# Mutating a nanobody against a Mucilaginibacter single-stranded DNA-binding protein

The target was a single-stranded DNA-binding protein from Mucilaginibacter.

Target sequence: MLNRNTVNKVILMGYISNAPRWHKVESQLFLCFTLVTTERIKTVGEQQVHEEQHKVSVPANLADADVLVKGTTLYLQGRLQTKMVLDENKVRHYRSEIVALGIEPIEIKTPVLAQTAIH

Starting nanobody, numbered sequentially along the chain: QVQLVESGGGLVQAGGSLRLSCAASGSISSINASGWYRQAPGKQRELVATIYSLGSTYYADSVKGRFTISRDNAKNTVYLQMNSLKPEDTAVYYCRHSALEGEEPEDYWGQGTQVTVSS

Predicted structure:
Amino acid sequence: MLNRNTVNKVILMGYISNAPRWHKVESQLFLCFTLVTTERIKTVGEQQVHEEQHKVSVPANLADADVLVKGTTLYLQGRLQTKMVLDENKVRHYRSEIVALGIEPIEIKTPVLAQTAIH
Amino acid sequence: QVQLVESGGGLVQAGGSLRLSCAASGSISSINASGWYRQAPGKQRELVATIYSLGSTYYADSVKGRFTISRDNAKNTVYLQMNSLKPEDTAVYYCRHSALEGEEPEDYWGQGTQVTVSS
Repeated sequence: MLNRNTVNKVILMGYISNAPRWHKVESQLFLCFTLVTTERIKTVGEQQVHEEQHKVSVPANLADADVLVKGTTLYLQGRLQTKMVLDENKVRHYRSEIVALGIEPIEIKTPVLAQTAIH
Repeated sequence: QVQLVESGGGLVQAGGSLRLSCAASGSISSINASGWYRQAPGKQRELVATIYSLGSTYYADSVKGRFTISRDNAKNTVYLQMNSLKPEDTAVYYCRHSALEGEEPEDYWGQGTQVTVSS
């Protein structure tokens, strides 16, 4: 029975930064990659570009391997999933990843950040 | 139960045109992508073109500029306009819809329609 009082939704648009890899999890096949998003962070007297790296898993039926390649700009909707991993010292680490529930490849235009004058 | 039916295949001379249609027998909710795949004898099935729910398109390099995918959302029908056909385009063409029902993967495939391009 699902708890209808909760929401777990993610919306991202970014680019695939590495060669995607196939992974099988509990008999399901996923195409996995890192999606990078960037944003401007404005501080006093200066603008900075911040990059965030997101671990993404795409169910095989949504994954066209010819489309989802390094460099593809992708719009996705998904959900967060917490994954526990043990390091070499058997310390538990919790890592968030995103399971895609919908994707849309998008054509990239040249970024205009270099054209924006700041003082 | 939804079934996909392709039509519009056949025999055509090189340089000619064909228009494939793919109609669904019922409603499919939450379609992520609709596309055309083809398989020539002795070869693996390959992606030809995809149209995504927000209207983005993808084309294989071998067909770019010659083929156009389109969709009639009111009829749940996907089309592939194939121009400047070459003998290398000879294959069985399959329609596919990929979707999620809730979080369950749903793939719908047609039975295929033969396209034969003679020189």

Every structure and outcome here reflects a computed prediction, not a lab measurement.

## Variant 1

The binder's first mutations were Tyr58 to Asn and Glu106 to Tyr. Tyr58, in CDR2, lay against target Val67, while the backbone of Glu106, in CDR3, hydrogen-bonded to target Asn61.

Predicted binding moved downward from the starting design, which remained the template (the best design so far). Tyr106 kept the backbone bond, but Asn58 only grazed Val67, and framework contacts with target Asp64 disappeared. Losing the ring at 58 may have loosened that edge.

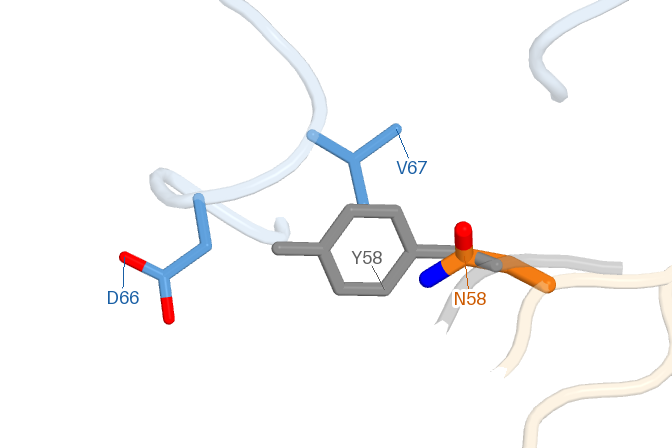
Tyr58 to Asn, with the old side chain gray, the new one orange, and target Asp66 and Val67 blue. Dashes in these pictures mark polar contacts in a single prediction; the text goes by what most predictions agree on, which may be fewer bonds.

## Variant 2

Leu54 to Ile changed a CDR2 residue that nestled against target Tyr75 and Glu104 and bonded to Glu104 through its backbone.

Predicted affinity was severely compromised, and the binder could not be placed reliably. Isoleucine is as large as leucine but branches nearer the backbone, so this spot probably depended on shape.

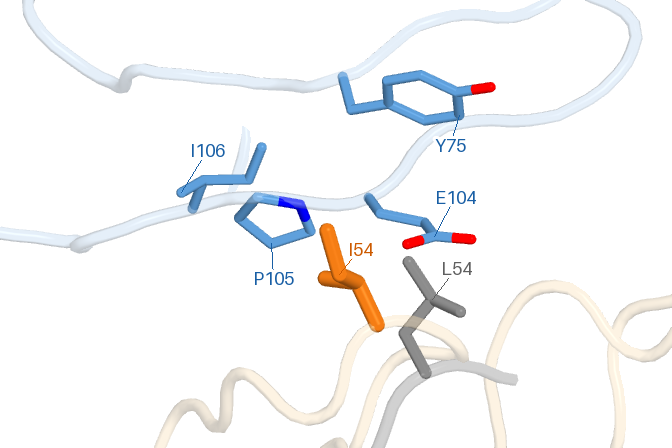
Leu54 to Ile beside target Tyr75 and Glu104.

## Variant 3

Tyr52 to His came with Ser56 to Glu, both in CDR2. Tyr52 hydrogen-bonded to target Asp64 and leaned on target Glu104 and Pro105. Ser56 bonded to Glu104 and that proline's backbone.

The pair greatly weakened the modelled interaction, leaving no dependable pose. Histidine may have fallen short of Asp64, and glutamate may have repelled Glu104.

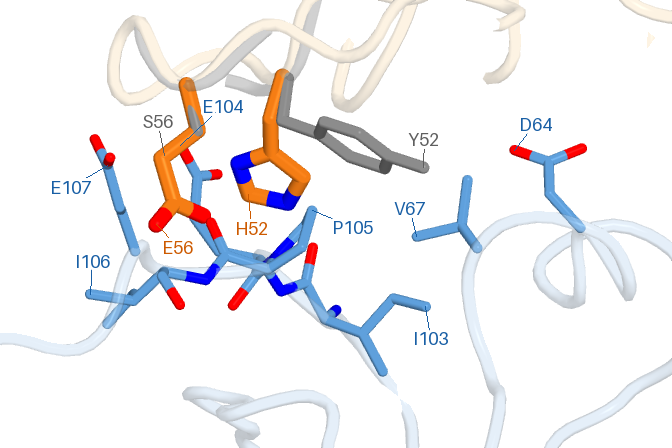
Tyr52 to His and Ser56 to Glu, overlaid on the template's pose near target Asp64, Glu104 and Pro105.

## Variant 4

This variant combined Tyr52 to Phe, Gly55 to Arg and Ser98 to Val. Tyr52 bonded to target Asp64 and the Gly55 backbone to target Glu104, while Ser98, in CDR3, brushed target Asn61 and Leu62.

The binder was predicted to underperform the template badly, and its placement was uncertain. Removing the tyrosine hydroxyl or crowding the glycine turn could each have contributed.

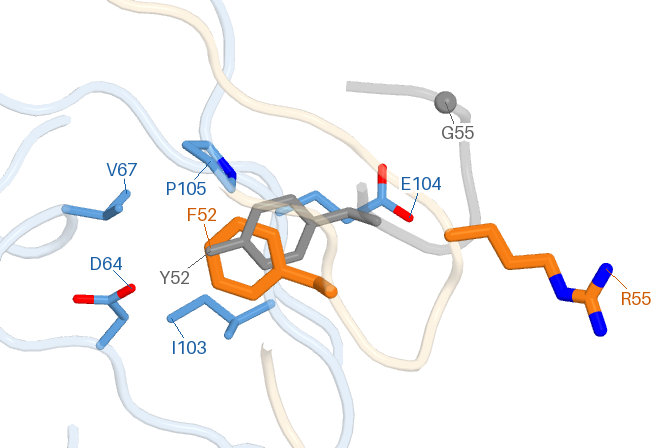
Tyr52 to Phe and Gly55 to Arg near target Asp64 and Glu104.

## Variant 5

Leu54 to Ile returned alongside Gly55 to Lys and Ser98 to Asp. Leu54 and Gly55 held target Glu104 through their backbones, and Ser98 skimmed target Asn61 and Leu62.

These shifted predicted binding very unfavorably, with no trustworthy pose. Ile54 had done similar damage alone, so little could be learned about the other two.

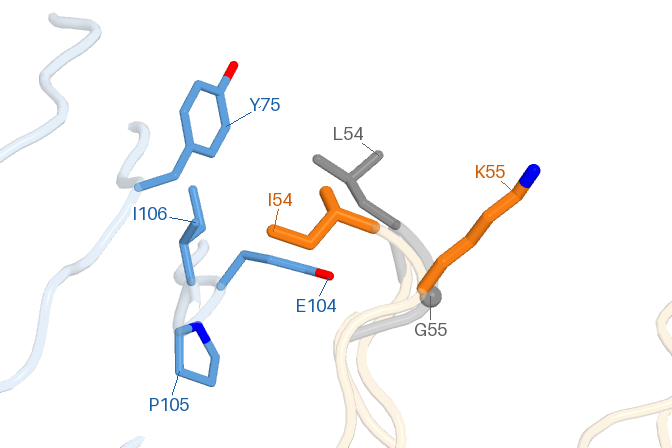
Leu54 to Ile and Gly55 to Lys, overlaid on the template's pose near target Tyr75 and Glu104.

## Variant 6

Next came Leu54 to Asn and Asp107 to Thr. Leu54 rested on target Tyr75 and Glu104, whereas Asp107, in CDR3, hardly reached target Asn61.

With both in, predicted affinity fell steeply and no clear binding mode emerged. Polar asparagine was plausibly a poor substitute for leucine against an aromatic ring.

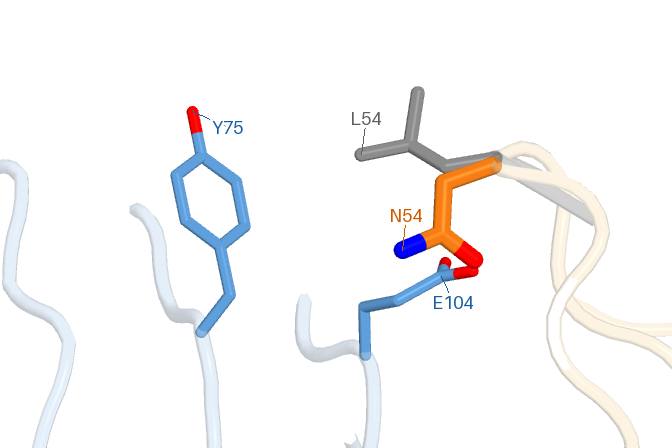
Leu54 to Asn, overlaid on the template's pose by target Tyr75 and Glu104.

## Variant 7

CDR3 received Ser98 to Val, Glu106 to Asp and Asp107 to Thr. All three sat near target Asn61, though only Glu106 bonded to it.

Modelled binding moved downward. Val98 settled against target Leu62 and Thr107 bonded to the Asn61 backbone, but Asp106 lost its hold. Binder Asn32 also left Leu62, and CDR2 lost some backbone bonds to target Glu104. The losses apparently outweighed the local gains.

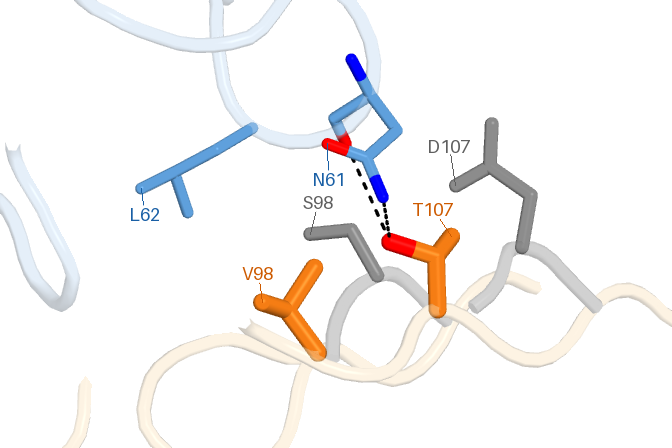
Ser98 to Val and Asp107 to Thr beside target Asn61 and Leu62.

## Variant 8

The mutations were Gly55 to Ala, Glu106 to Pro and Asp107 to Glu. The Gly55 and Glu106 backbones bonded to target Glu104 and Asn61 respectively, and Asp107 grazed Asn61.

Expected affinity was heavily compromised, with the pose unresolved. Backbone effects were a plausible cause: alanine disfavors some turns open to glycine, and proline lacks an amide hydrogen to donate.

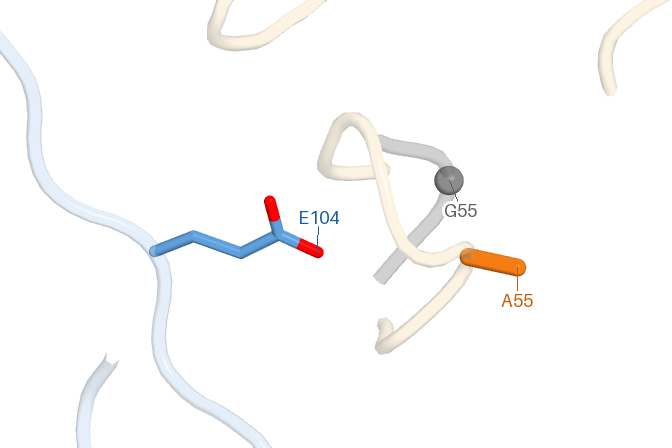
Gly55 to Ala beside target Glu104.

## Variant 9

Ser34 to Met, Tyr52 to Asp and Pro105 to Phe spanned all three binder CDRs. Ser34 had no consistent contact, Tyr52 bonded to target Asp64, and the proline rested on target Asn61.

Together they sharply weakened the predicted interaction, and no reliable complex formed. Swapping a hydrogen-bonding ring for a negative charge between target Asp64 and Glu104 was one likely problem.

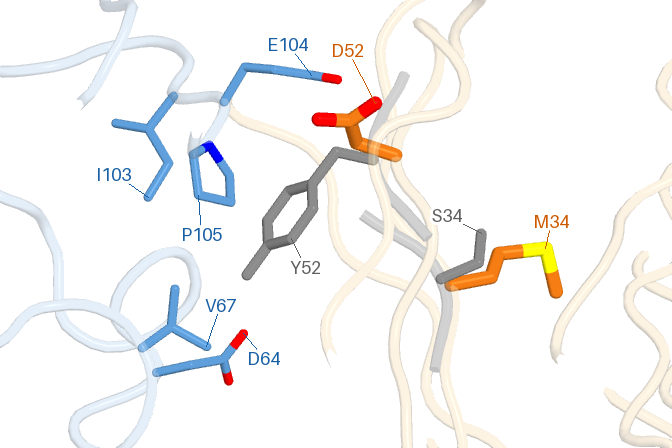
Tyr52 to Asp and Ser34 to Met, overlaid on the template's pose near target Asp64 and Glu104.

## Variant 10

Ala33 to Ser was paired with Ser53 to Asp. Ala33, in CDR1, made no lasting contact, and the Ser53 backbone, in CDR2, bonded to target Glu104.

This binder was predicted to outbind the template and replaced it. Ser33 still had no steady partner, Asp53 only brushed Glu104, and binder Gly55 lost its bond there, so the contacts did not explain the gain.

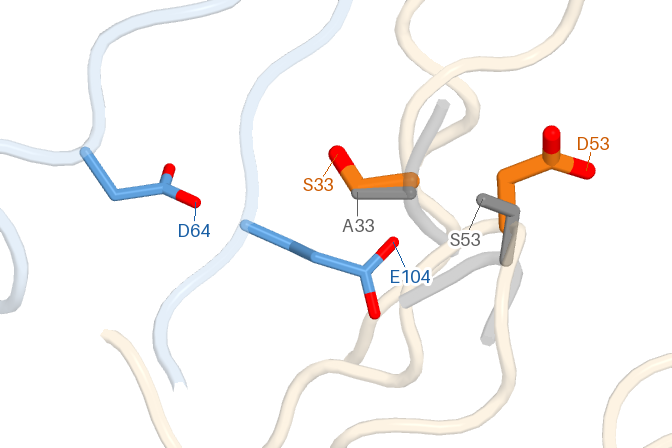
Ser53 to Asp and Ala33 to Ser with target Asp64 and Glu104.

## Variant 11

Ser56 to Gln came with Leu100 to Val. Ser56 hydrogen-bonded to target Glu104 and Pro105, while Leu100, in CDR3, lay against target Leu62 and Leu101.

The pair shifted computed binding far in the unfavorable direction, leaving the placement unclear. Glutamine may have been too long for serine's close bonds, and valine too short for the leucine patch.

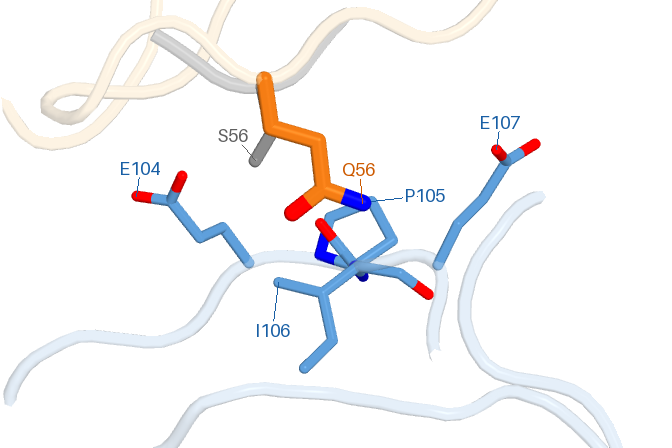
Ser56 to Gln, overlaid on the template's pose by target Glu104 and Pro105.

## Variant 12

Asn32 to Asp altered a CDR1 residue that touched target Leu62 and hydrogen-bonded to the backbone of target Ile103.

Predicted affinity fell sharply, without a credible pose. Aspartate has asparagine's shape but normally cannot donate a hydrogen bond, which suggested that a backbone carbonyl here needed a donor.

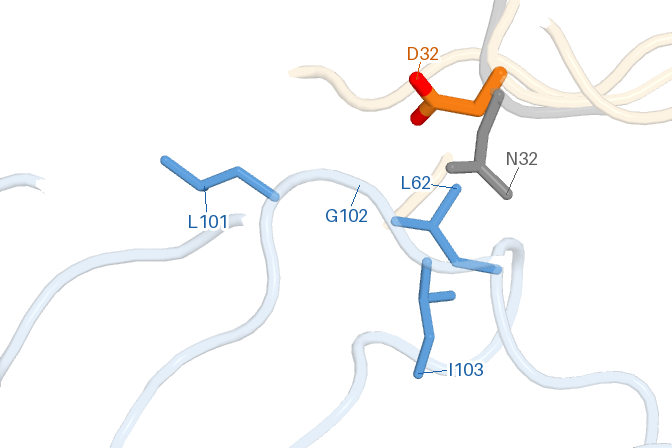
Asn32 to Asp, overlaid on the template's pose near target Leu62 and Ile103.

## Variant 13

Asn32 to Arg replaced the same residue between target Leu62 and Ile103.

Predicted binding moved upward, and Arg32 joined the template. It kept the Leu62 contact and bonded to the backbone of target Leu101 instead. Binder Tyr52 traded packing on target Glu104 for Ile103, and Ser56 closed onto target Pro105. A long, flexible donor probably suited this stretch of backbone.

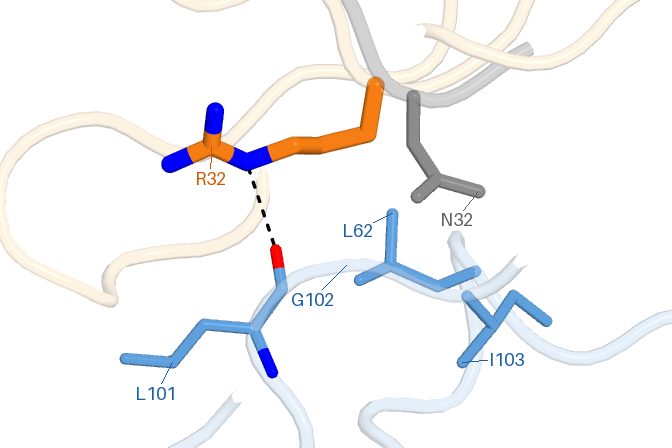
Asn32 to Arg near target Leu62, Leu101 and Ile103.

## Variant 14

Binder Pro105 to Leu changed a CDR3 residue that now rested against target Gln28 and Asn61.

Modelled affinity was badly compromised, and the binder had no settled position. Proline's ring may have held the loop in a shape that leucine could not maintain.

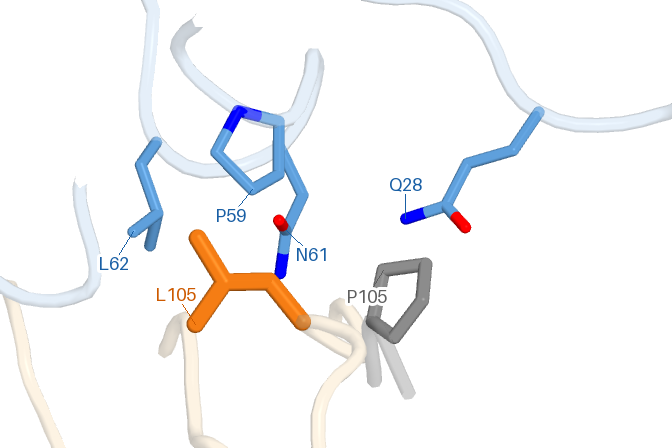
Binder Pro105 to Leu, overlaid on the template's pose by target Gln28, Pro59 and Asn61.

## Variant 15

This variant carried Asp53 to Lys, Arg96 to Asn and Glu103 to Asp. In the current template, the Asp53 backbone bonded to target Glu104. In CDR3, Arg96 grazed target Asn61 and Asp64, while Glu103 touched target Leu101 and formed a salt bridge with target Arg79.

The set weakened the predicted interaction. The binder adopted a different pose, with Lys53 disengaged, Asn96 skimming Asn61, and the Asp103 backbone bonding to target Gln77. The lost salt bridge may have mattered, but the rearrangement obscured individual effects.

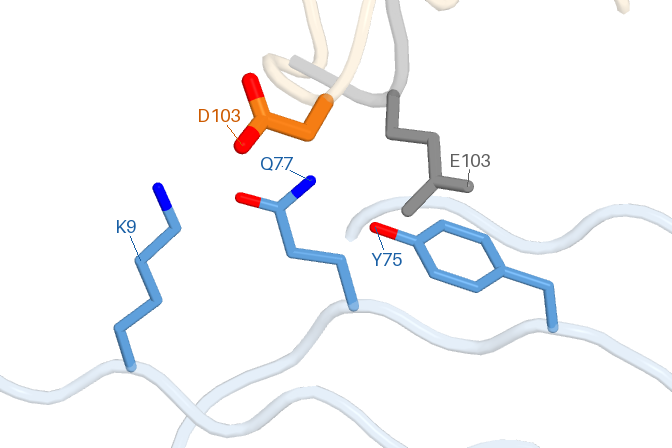
Glu103 to Asp near target Lys9, Tyr75 and Gln77, with the old binder overlaid on the new pose.

## Variant 16

Ser30 to Asn, Glu106 to Ser and Asp107 to Arg went in together. Ser30, in CDR1, had no stable contact. The Glu106 backbone bonded to target Asn61, which Asp107 only brushed.

The binder was expected to outbind the template, and all three mutations were kept. Arg107 lay along Asn61, bonded to the backbones of target Asn61 and Ala63, and formed a salt bridge with target Asp64. Asn30 stayed uninvolved and Ser106 hardly met Asn61, while binder Pro105 gained a backbone bond there and contact with target Pro59. The charge reversal near Asp64 plausibly helped, though it was never tested alone.

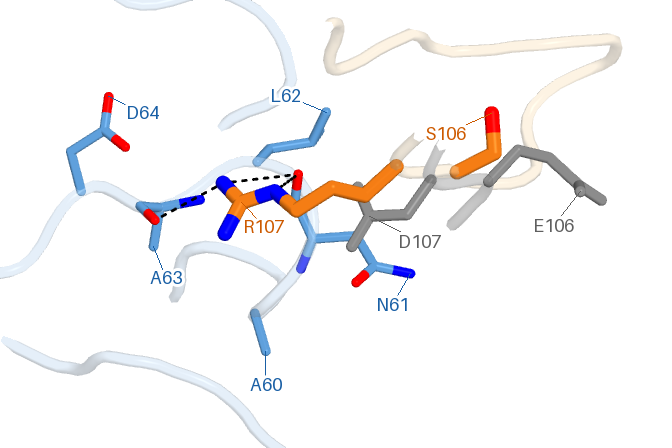
Asp107 to Arg and Glu106 to Ser beside target Asn61, Ala63 and Asp64.

## Variant 17

Tyr52 to Asn, Tyr58 to Leu and Leu100 to Val were combined. Tyr52 engaged target Asp64 and Pro105, Tyr58 covered target Val67, and Leu100 met target Leu101.

The shift in predicted binding was strongly unfavorable, and no firm pose remained. Shrinking three packing residues probably left gaps across the interface.

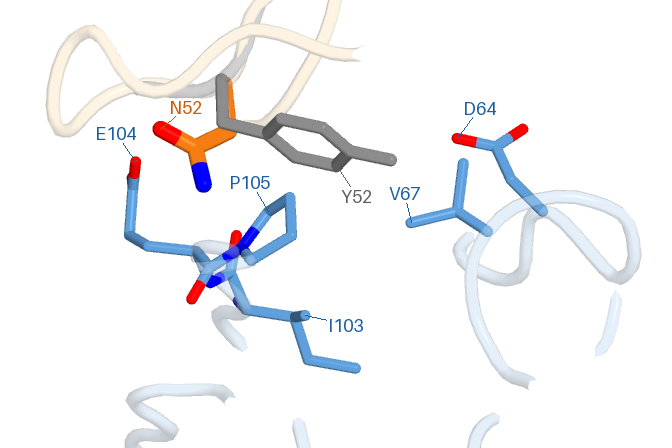
Tyr52 to Asn, overlaid on the template's pose near target Asp64 and Pro105.

## Variant 18

Arg32 to Tyr replaced the side chain that lay on target Leu62 and bonded to the backbone of target Leu101.

With tyrosine in, computed affinity fell a long way and the pose became uncertain. Tyrosine can donate a hydrogen bond, but its rigid ring presumably could not fit where asparagine and arginine had.

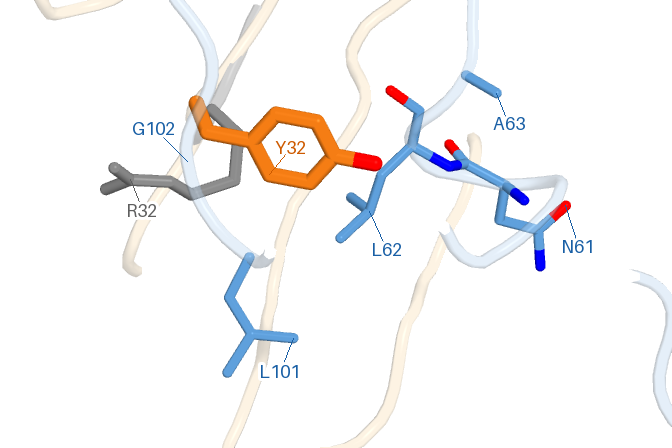
Arg32 to Tyr, overlaid on the template's pose near target Leu62 and Leu101.

## The best design and what the predictions favored

Variant 16 was the best overall, with predicted binding far better than the start. It carried Ser30 to Asn, Asn32 to Arg, Ala33 to Ser, Ser53 to Asp, Glu106 to Ser and Asp107 to Arg.

Final sequence: QVQLVESGGGLVQAGGSLRLSCAASGSISNIRSSGWYRQAPGKQRELVATIYDLGSTYYADSVKGRFTISRDNAKNTVYLQMNSLKPEDTAVYYCRHSALEGEEPSRYWGQGTQVTVSS

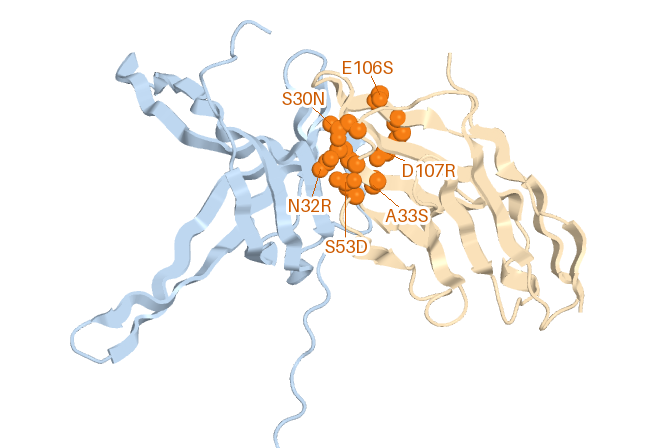
The final complex, with the target pale blue, the binder pale orange, and side chains that differ from the start as orange spheres.

The predictions favored hydrogen-bond donors facing the target's acidic residues and exposed backbone. Target Asp64 was held by binder Tyr37, Tyr52, Arg96 and Arg107, and target Glu104 by the CDR2 backbone and the small side chain of Ser56. Binder position 32 did best with a flexible donor, and arginine there was the only gain traced to a single mutation.

Around those bonds, the favored designs kept closely fitted packing: Leu54 on target Tyr75, Tyr58 on target Val67, Leu100 on target Leu101, and binder Pro105 on target Pro59 and Leu62.

The predictions argued most directly against Asp or Tyr at binder position 32, Ile at 54 and Leu at 105, each very costly alone. Replacing Tyr52, Gly55, Ser56, Tyr58 or Leu100 also always accompanied weaker predicted binding, although those positions were only changed in combination with others.